A minibinder for a putative head-tail joining protein from Acidovorax radicis

Our target was a putative head-tail joining protein from Acidovorax radicis, or possibly one domain of it.

The target sequence: MQAGRISLKCLLQQPSGAVDELQQPIPDDWVTIAEPWCDPVSQSGIEAIRAGADTSVVRVSMGMRARAGVTAAMRLVGKYSGTVYQIEAVLPDNRDRSRMFLVCKVVS

The starting binder, a minibinder of 76 residues: GPDYFDPEAVSTLSDIIAQARRLGAPLRVRRLSKNEWLATVVARNEDGNLVTYDFYVNKKGEPDRMRSVEEPDPSQ

Structure prediction before any mutation:
């Protein structure tokens, strides 16, 4: 049988919406709304960007079970690694409607 | 619980064992190293496909990585 891809336990997080006494959003204040299994996948465009692009930016496509309400304002955090993946694009999997993938920038 | 294996409902090894027992699914646990265990369960997913799930479990009983592979379905 063919070997499957490794999936990592991640925290799907959104801004808390909390504000200070001046009604300004509190920066870097996140709440976890789910803990999906995410499989890092490569795409031709992403690999081409890595091969010829700015070395200060690492991007990865993360596959996961389809879920409504995921937006580019959210992030993924590796639950055990602590790696922060900033979501840049939310894409449906056109070949498998039960799946989706997120184009992410690796921040930490 | 549901009549399929749901990896999204797994937080600990106990969750894997509980789901496997509920489903009557084969479960095997092997020690890979001093601090790492492999829990393998063969069960149907939400779509009805037969899947082998490998969970890599740390010493706290937490699966921190998973691999899944769809198996040939003998019912076909």

Every structure and outcome here was computed, with each effect coming from a comparison of predicted interfaces and none from measurement.

When we introduced P7I and D47L into two loops of the binder, we saw looser predicted binding. I7 kept the proline's backbone hydrogen bond to the target's W37 and added packing there, while L47 rested against the target's S98, which the aspartate had only grazed. However, the binder's E8 lost its hydrogen bond to the W37 backbone. Removing a rigid proline may have unsettled that loop, though we could not separate the two mutations. We kept the starting design.

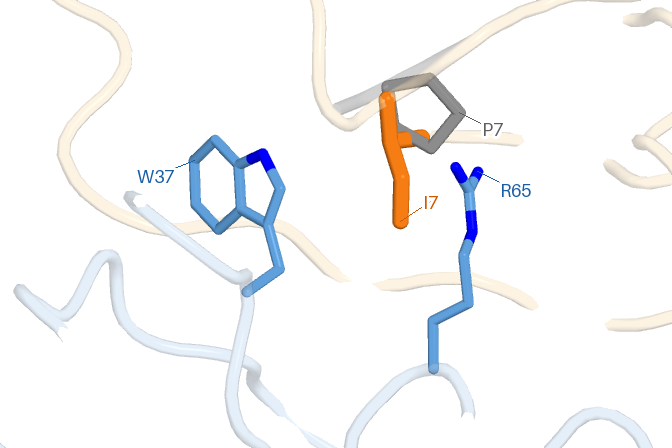
P7I near the target's W37 and R65, with the old side chain in gray, the new one in orange and target residues in blue. Only one of the repeated predictions is pictured each time, with dashes for its possible hydrogen bonds; the text goes by what most predictions agree on, which may be fewer bonds.

The next trial paired R31Q with D47H, and predicted affinity improved. Position 31, in the binder's first strand, had no lasting contact with the target either way. H47 formed a hydrogen bond to the target's S98, and the binder's E62 switched from packing against the target's Y80 to hydrogen bonding with it. Histidine is a reasonable partner for a serine hydroxyl, and it also removed a negative charge near the target's D96. That made D47H the likelier contributor, although it was not tested alone. Both mutations were carried forward.

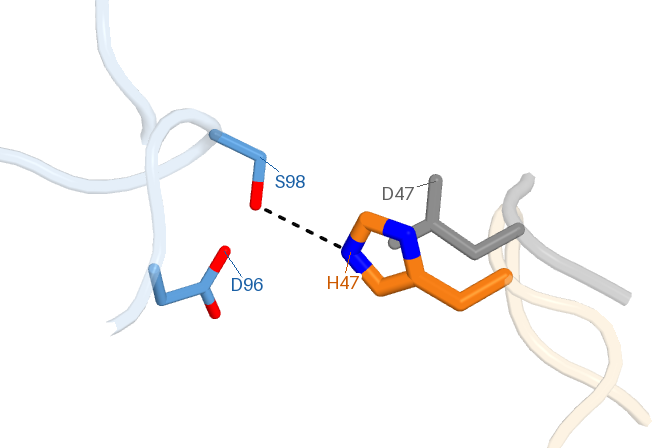
D47H with the target's D96 and S98.

We then examined D64Y, in the binder's fourth strand, and the result was a predicted gain over the best design so far. Both the aspartate and the tyrosine lay against the target's Y80, and the binder's E8 now also packed against the target's W37. An uncharged side chain with more nonpolar surface probably suited the Y80 ring better than a carboxylate did. We carried D64Y forward.

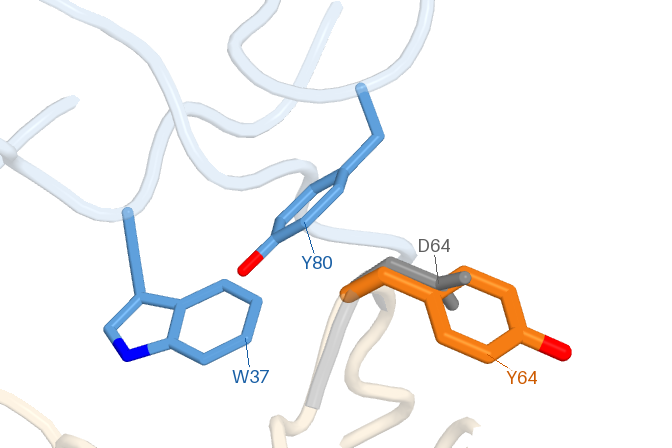
D64Y with the target's W37 and Y80.

When we introduced P63Y and R65A together, predicted binding became far looser. The binder's P63, in the loop just before the fourth strand, had nestled against the target's W37, and the binder's R65 had lain against the target's I6. The variant could not be placed reliably on the target, so there were no new contacts to read. Either the bulky tyrosine or the shortened side chain at 65 might have been responsible, and we kept neither.

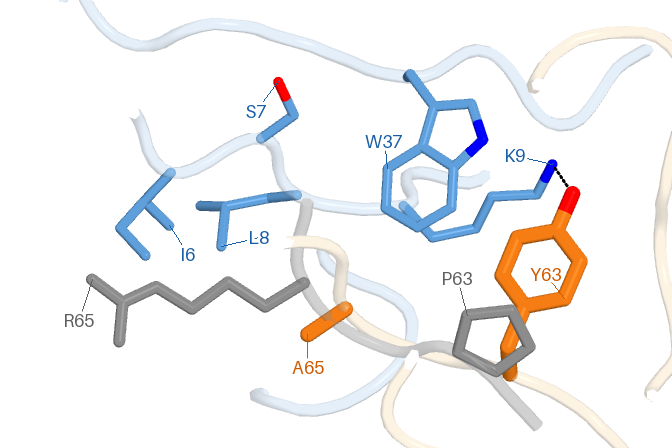
P63Y and R65A with the target's I6, S7, L8, K9 and W37.

For E8F, predicted affinity weakened sharply. The binder's glutamate had hydrogen bonded to the backbone of the target's W37 and packed against W37 and the target's R65. Phenylalanine kept that packing and reached the target's R99, but its ring could not make the hydrogen bond. The binder's V10 and Y64 gained backbone bonds to the target, while its H47 and E62 lost their bonds to S98 and Y80. Such scattered changes suggested that the whole binder had shifted, and an acid probably suited the neighboring arginines better. E8 stayed.

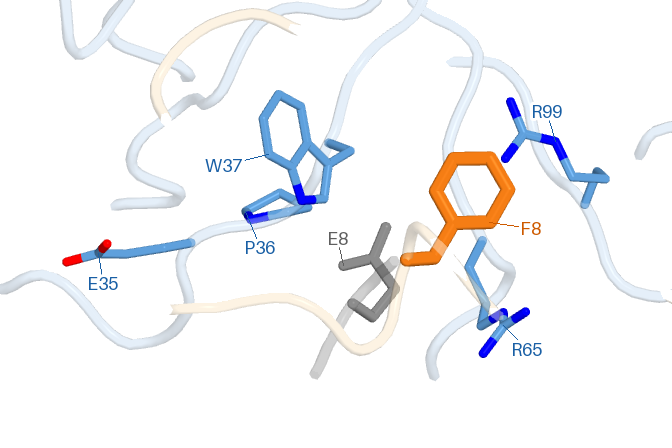
E8F with the target's E35, P36, W37, R65 and R99.

With Y64V, the result was predicted parity with the best design so far. Valine still packed against the target's Y80. The binder's E62 went back from hydrogen bonding to packing with Y80, and its E8 lost the packing on W37, all at no clear cost. So position 64 apparently did not need a ring, and a small nonpolar side chain served about as well. We stayed with tyrosine.

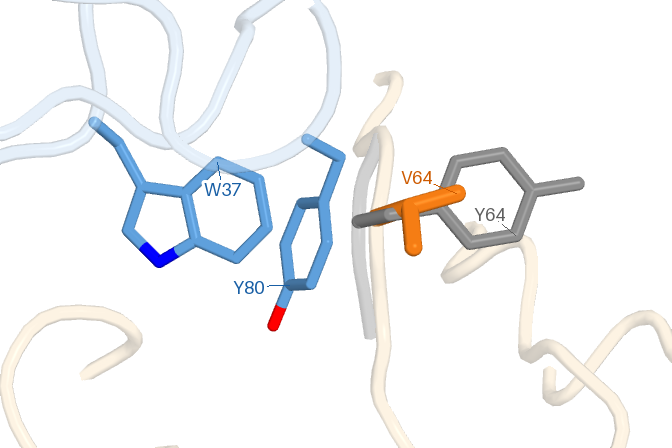
Y64V with the target's W37 and Y80.

When we introduced E62R and P63V, we saw much looser predicted binding. These binder loop residues had supplied a hydrogen bond to the target's Y80 and packing against its W37, and the variant had no dependable bound arrangement. This was the second time that had happened with P63 replaced, hinting that proline shaped the entry to the fourth strand. The charge reversal at 62 could also have contributed. Both mutations were dropped.

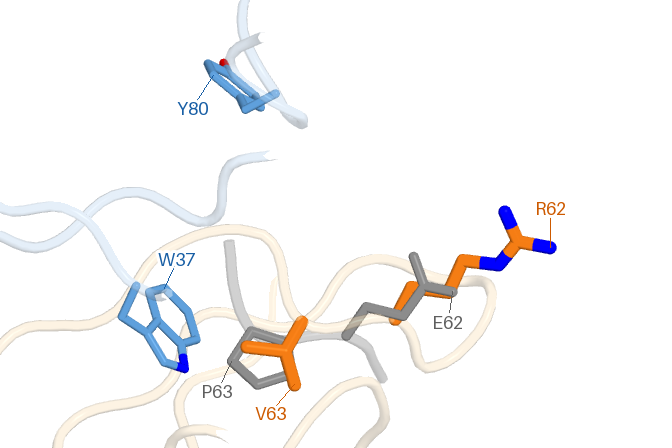
E62R and P63V with the target's W37 and Y80.

For P7K, predicted affinity weakened greatly. The backbone hydrogen bond to the target's W37 survived, but the lysine brought a positive charge close to the target's R99. The binder's Y64 gained a backbone bond to the target's K9, while its E8 lost packing on W37 and its H47 and E62 lost their hydrogen bonds. Repulsion was a plausible cause, and since the variant with isoleucine here had also fared worse, the proline's stiffness may have mattered too. P7 stayed.

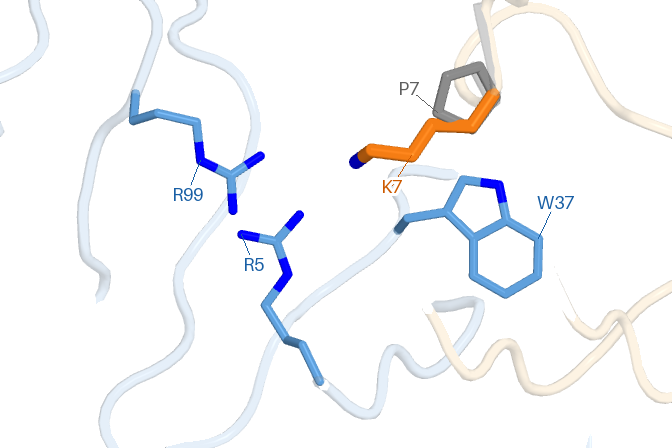
P7K with the target's R5, W37 and R99.

Next we examined M66L, in the binder's fourth strand, and found a predicted loss relative to the best design so far. Methionine had paired its backbone with the target's S7 and packed against both S7 and W37. Leucine kept the backbone bond and the W37 contact but no longer packed against S7. The longer, unbranched methionine probably fitted this space more easily, and we retained it.

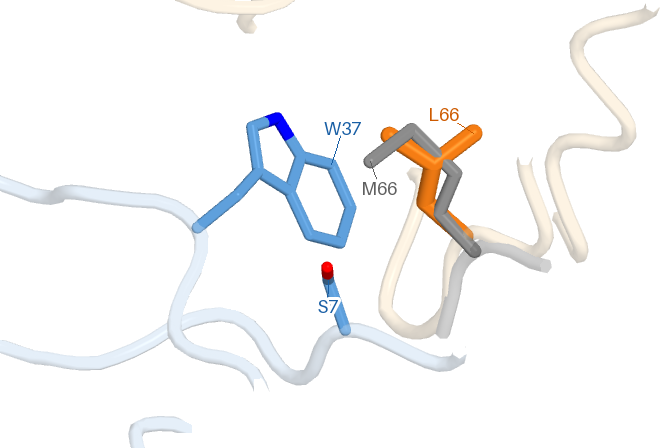
M66L with the target's S7 and W37.

When we introduced Y64H and S68N in that same strand, predicted binding was far looser. H64 still lay against the target's Y80, and N68 kept the serine's backbone bond to the target's R5. Elsewhere in the binder, E62 traded its Y80 hydrogen bond for packing, E8 lost its packing on W37, and M66 lost its packing on S7. Most of this had happened harmlessly with Y64V, so the contacts did not explain the size of the drop. Histidine may have been too polar, or asparagine less suited to a strand. We kept neither.

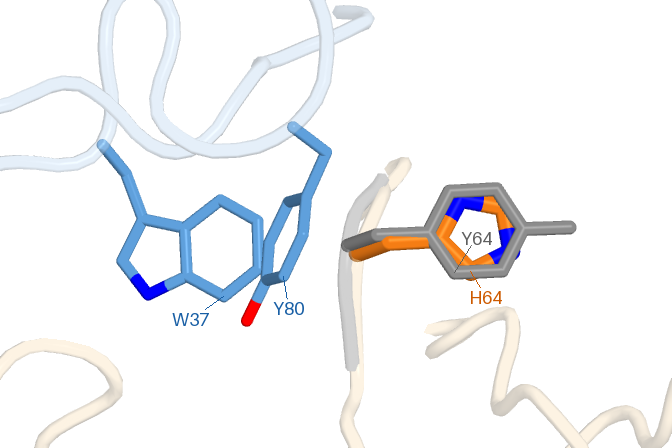
Y64H with the target's W37 and Y80.

For H47R, predicted affinity was left about as it was. The binder's histidine had hydrogen bonded to the target's S98, whereas arginine formed a salt bridge with the target's D96. One polar interaction seemed to substitute for the other, and H47 remained.

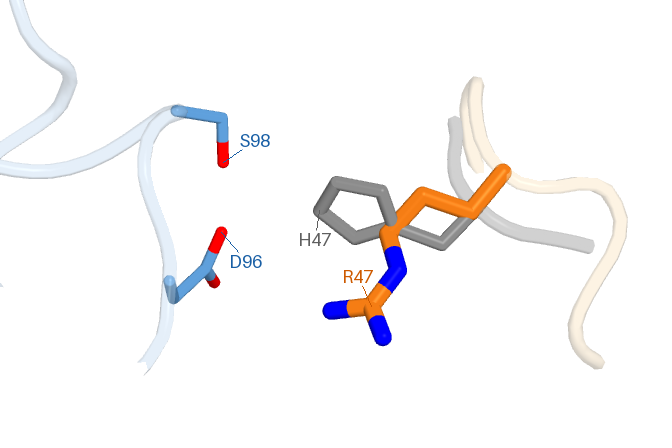
H47R with the target's D96 and S98.

We examined V10P together with Q31R, which restored the original arginine, and the result was a predicted gain. The binder's V10 had only brushed the target's K9 and W37, and P10 made no persistent contact. Position 31 made none before or after. Contacts therefore did not account for the gain. Proline may have stiffened the loop carrying P7 and E8, but neither mutation was isolated. Both went forward.

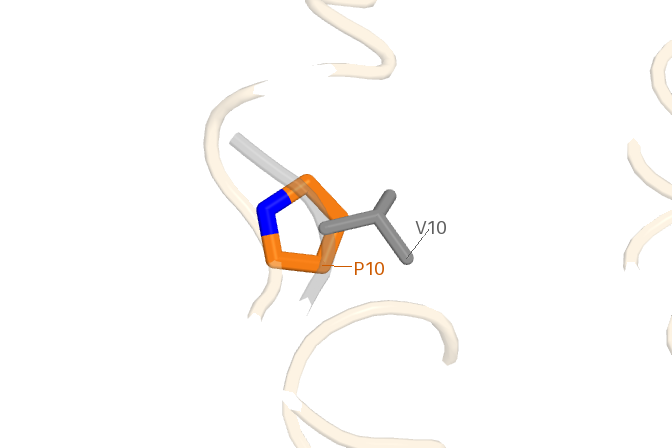
V10P, with no target residue near enough to be drawn.

When we introduced F55M, in the binder's third strand, we saw looser predicted binding. Both side chains packed against the target's W37. The binder's E62 exchanged its Y80 hydrogen bond for a salt bridge with the target's K79, its V69 picked up the target's G4, and its E8 lost the hydrogen bond to W37. A flat, rigid ring probably supported the tryptophan better than a flexible chain did, so F55 stayed.

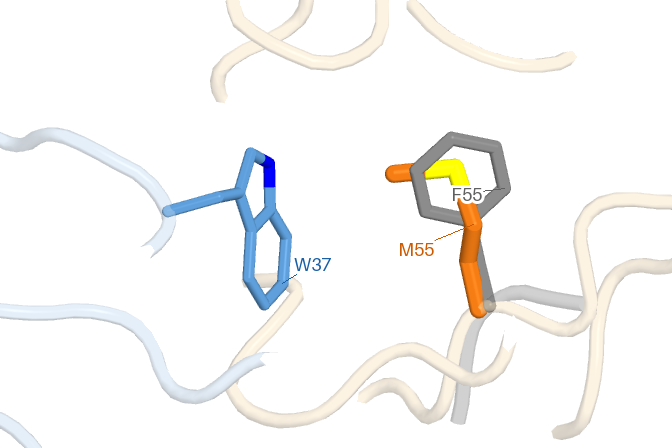
F55M with the target's W37.

For the binder's R65A, this time alone, predicted affinity was essentially unchanged. Alanine gave up the packing against the target's I6 and only skimmed S7, L8 and W37. The binder's E8 hydrogen bond and the M66 packing on S7 also disappeared, so neither was indispensable by itself. Although the background differed slightly, this result pointed to P63Y as the likely problem in the earlier pair. We kept the arginine.

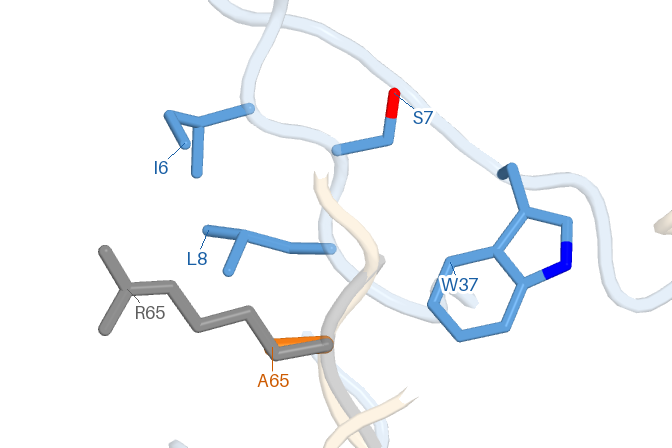
R65A with the target's I6, S7, L8 and W37.

With E8W and E62D, the result was a large predicted loss relative to the best design so far. W8 gave up the glutamate's bond to the W37 backbone, hydrogen bonded to the target's S7, and spread across the target's W37, D39, M64, R65 and R99. The shorter D62 hardly reached the target's Y80. The binder's P7 and H47 lost their hydrogen bonds, and its E46 came close to the like charge of the target's D96. As with E8F, a bulky ring seemed to displace the binder, although E62D may have shared the blame. Both were dropped.

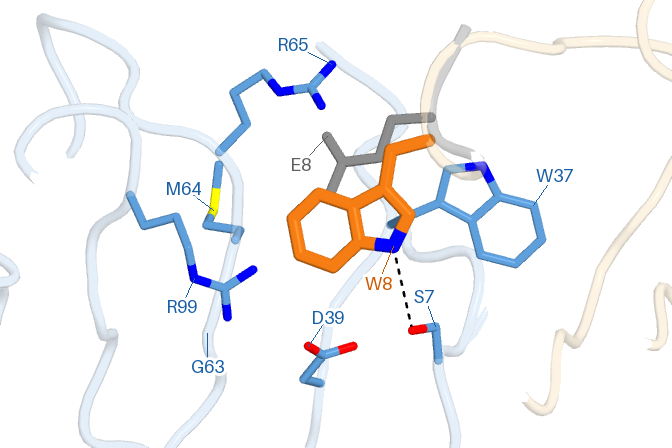
E8W, with the old binder laid onto the new pose, beside the target's S7, W37, D39, G63, M64, R65 and R99.

When we introduced Y4W and R31Q, predicted binding held steady. The binder's Y4, a loop residue, had made no regular contact, and W4 just grazed the target's R65. Position 31 again made no stable contact, consistent with a minor role. Neither mutation was kept.

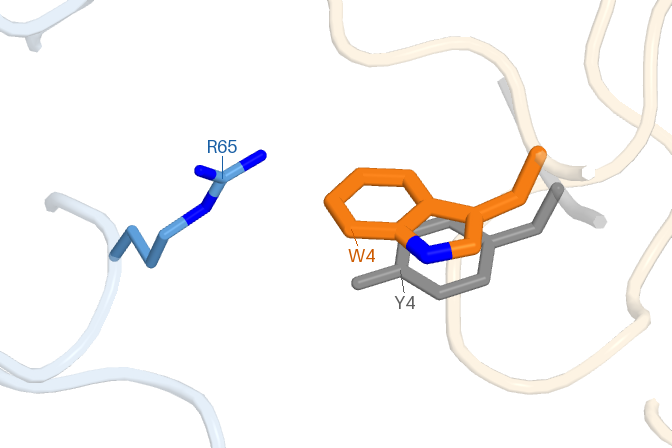
Y4W with the target's R65.

The best design overall carried V10P, D47H and D64Y, with position 31 back at arginine. Its predicted binding was far better than the starting design's, and its interface was modelled with confidence.

The final sequence: GPDYFDPEAPSTLSDIIAQARRLGAPLRVRRLSKNEWLATVVARNEHGNLVTYDFYVNKKGEPYRMRSVEEPDPSQ

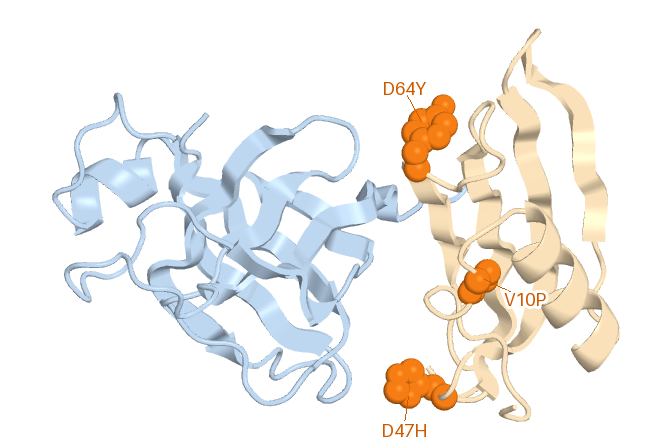
The final complex, with the target in pale blue, the binder in pale orange and the side chains that differ from the start as orange spheres.

So what did this target want? The predictions favored a binder strand paired along the target's edge, with backbone bonds from the binder's Y64, M66 and S68 to the target's K9, S7 and R5. They favored surrounding the target's W37 with an aromatic ring at binder position 55, methionine at 66 and probably proline at 63. In the binder's early loop, they favored proline at 7, glutamate at 8 and possibly proline at 10, while D6 formed a salt bridge with the target's R65.

Against the target's Y80, tyrosine or valine suited binder position 64, with the binder's E62 alongside. Near the target's D96 and S98, histidine and arginine served equally at position 47, and the binder's side chains at 4, 31 and 65 appeared to matter little. The predictions argued against a positive charge at 7, large rings at 8, aspartate at 64 and replacing P63, and they gave no reason to choose a mutation simply because it touched more of the target.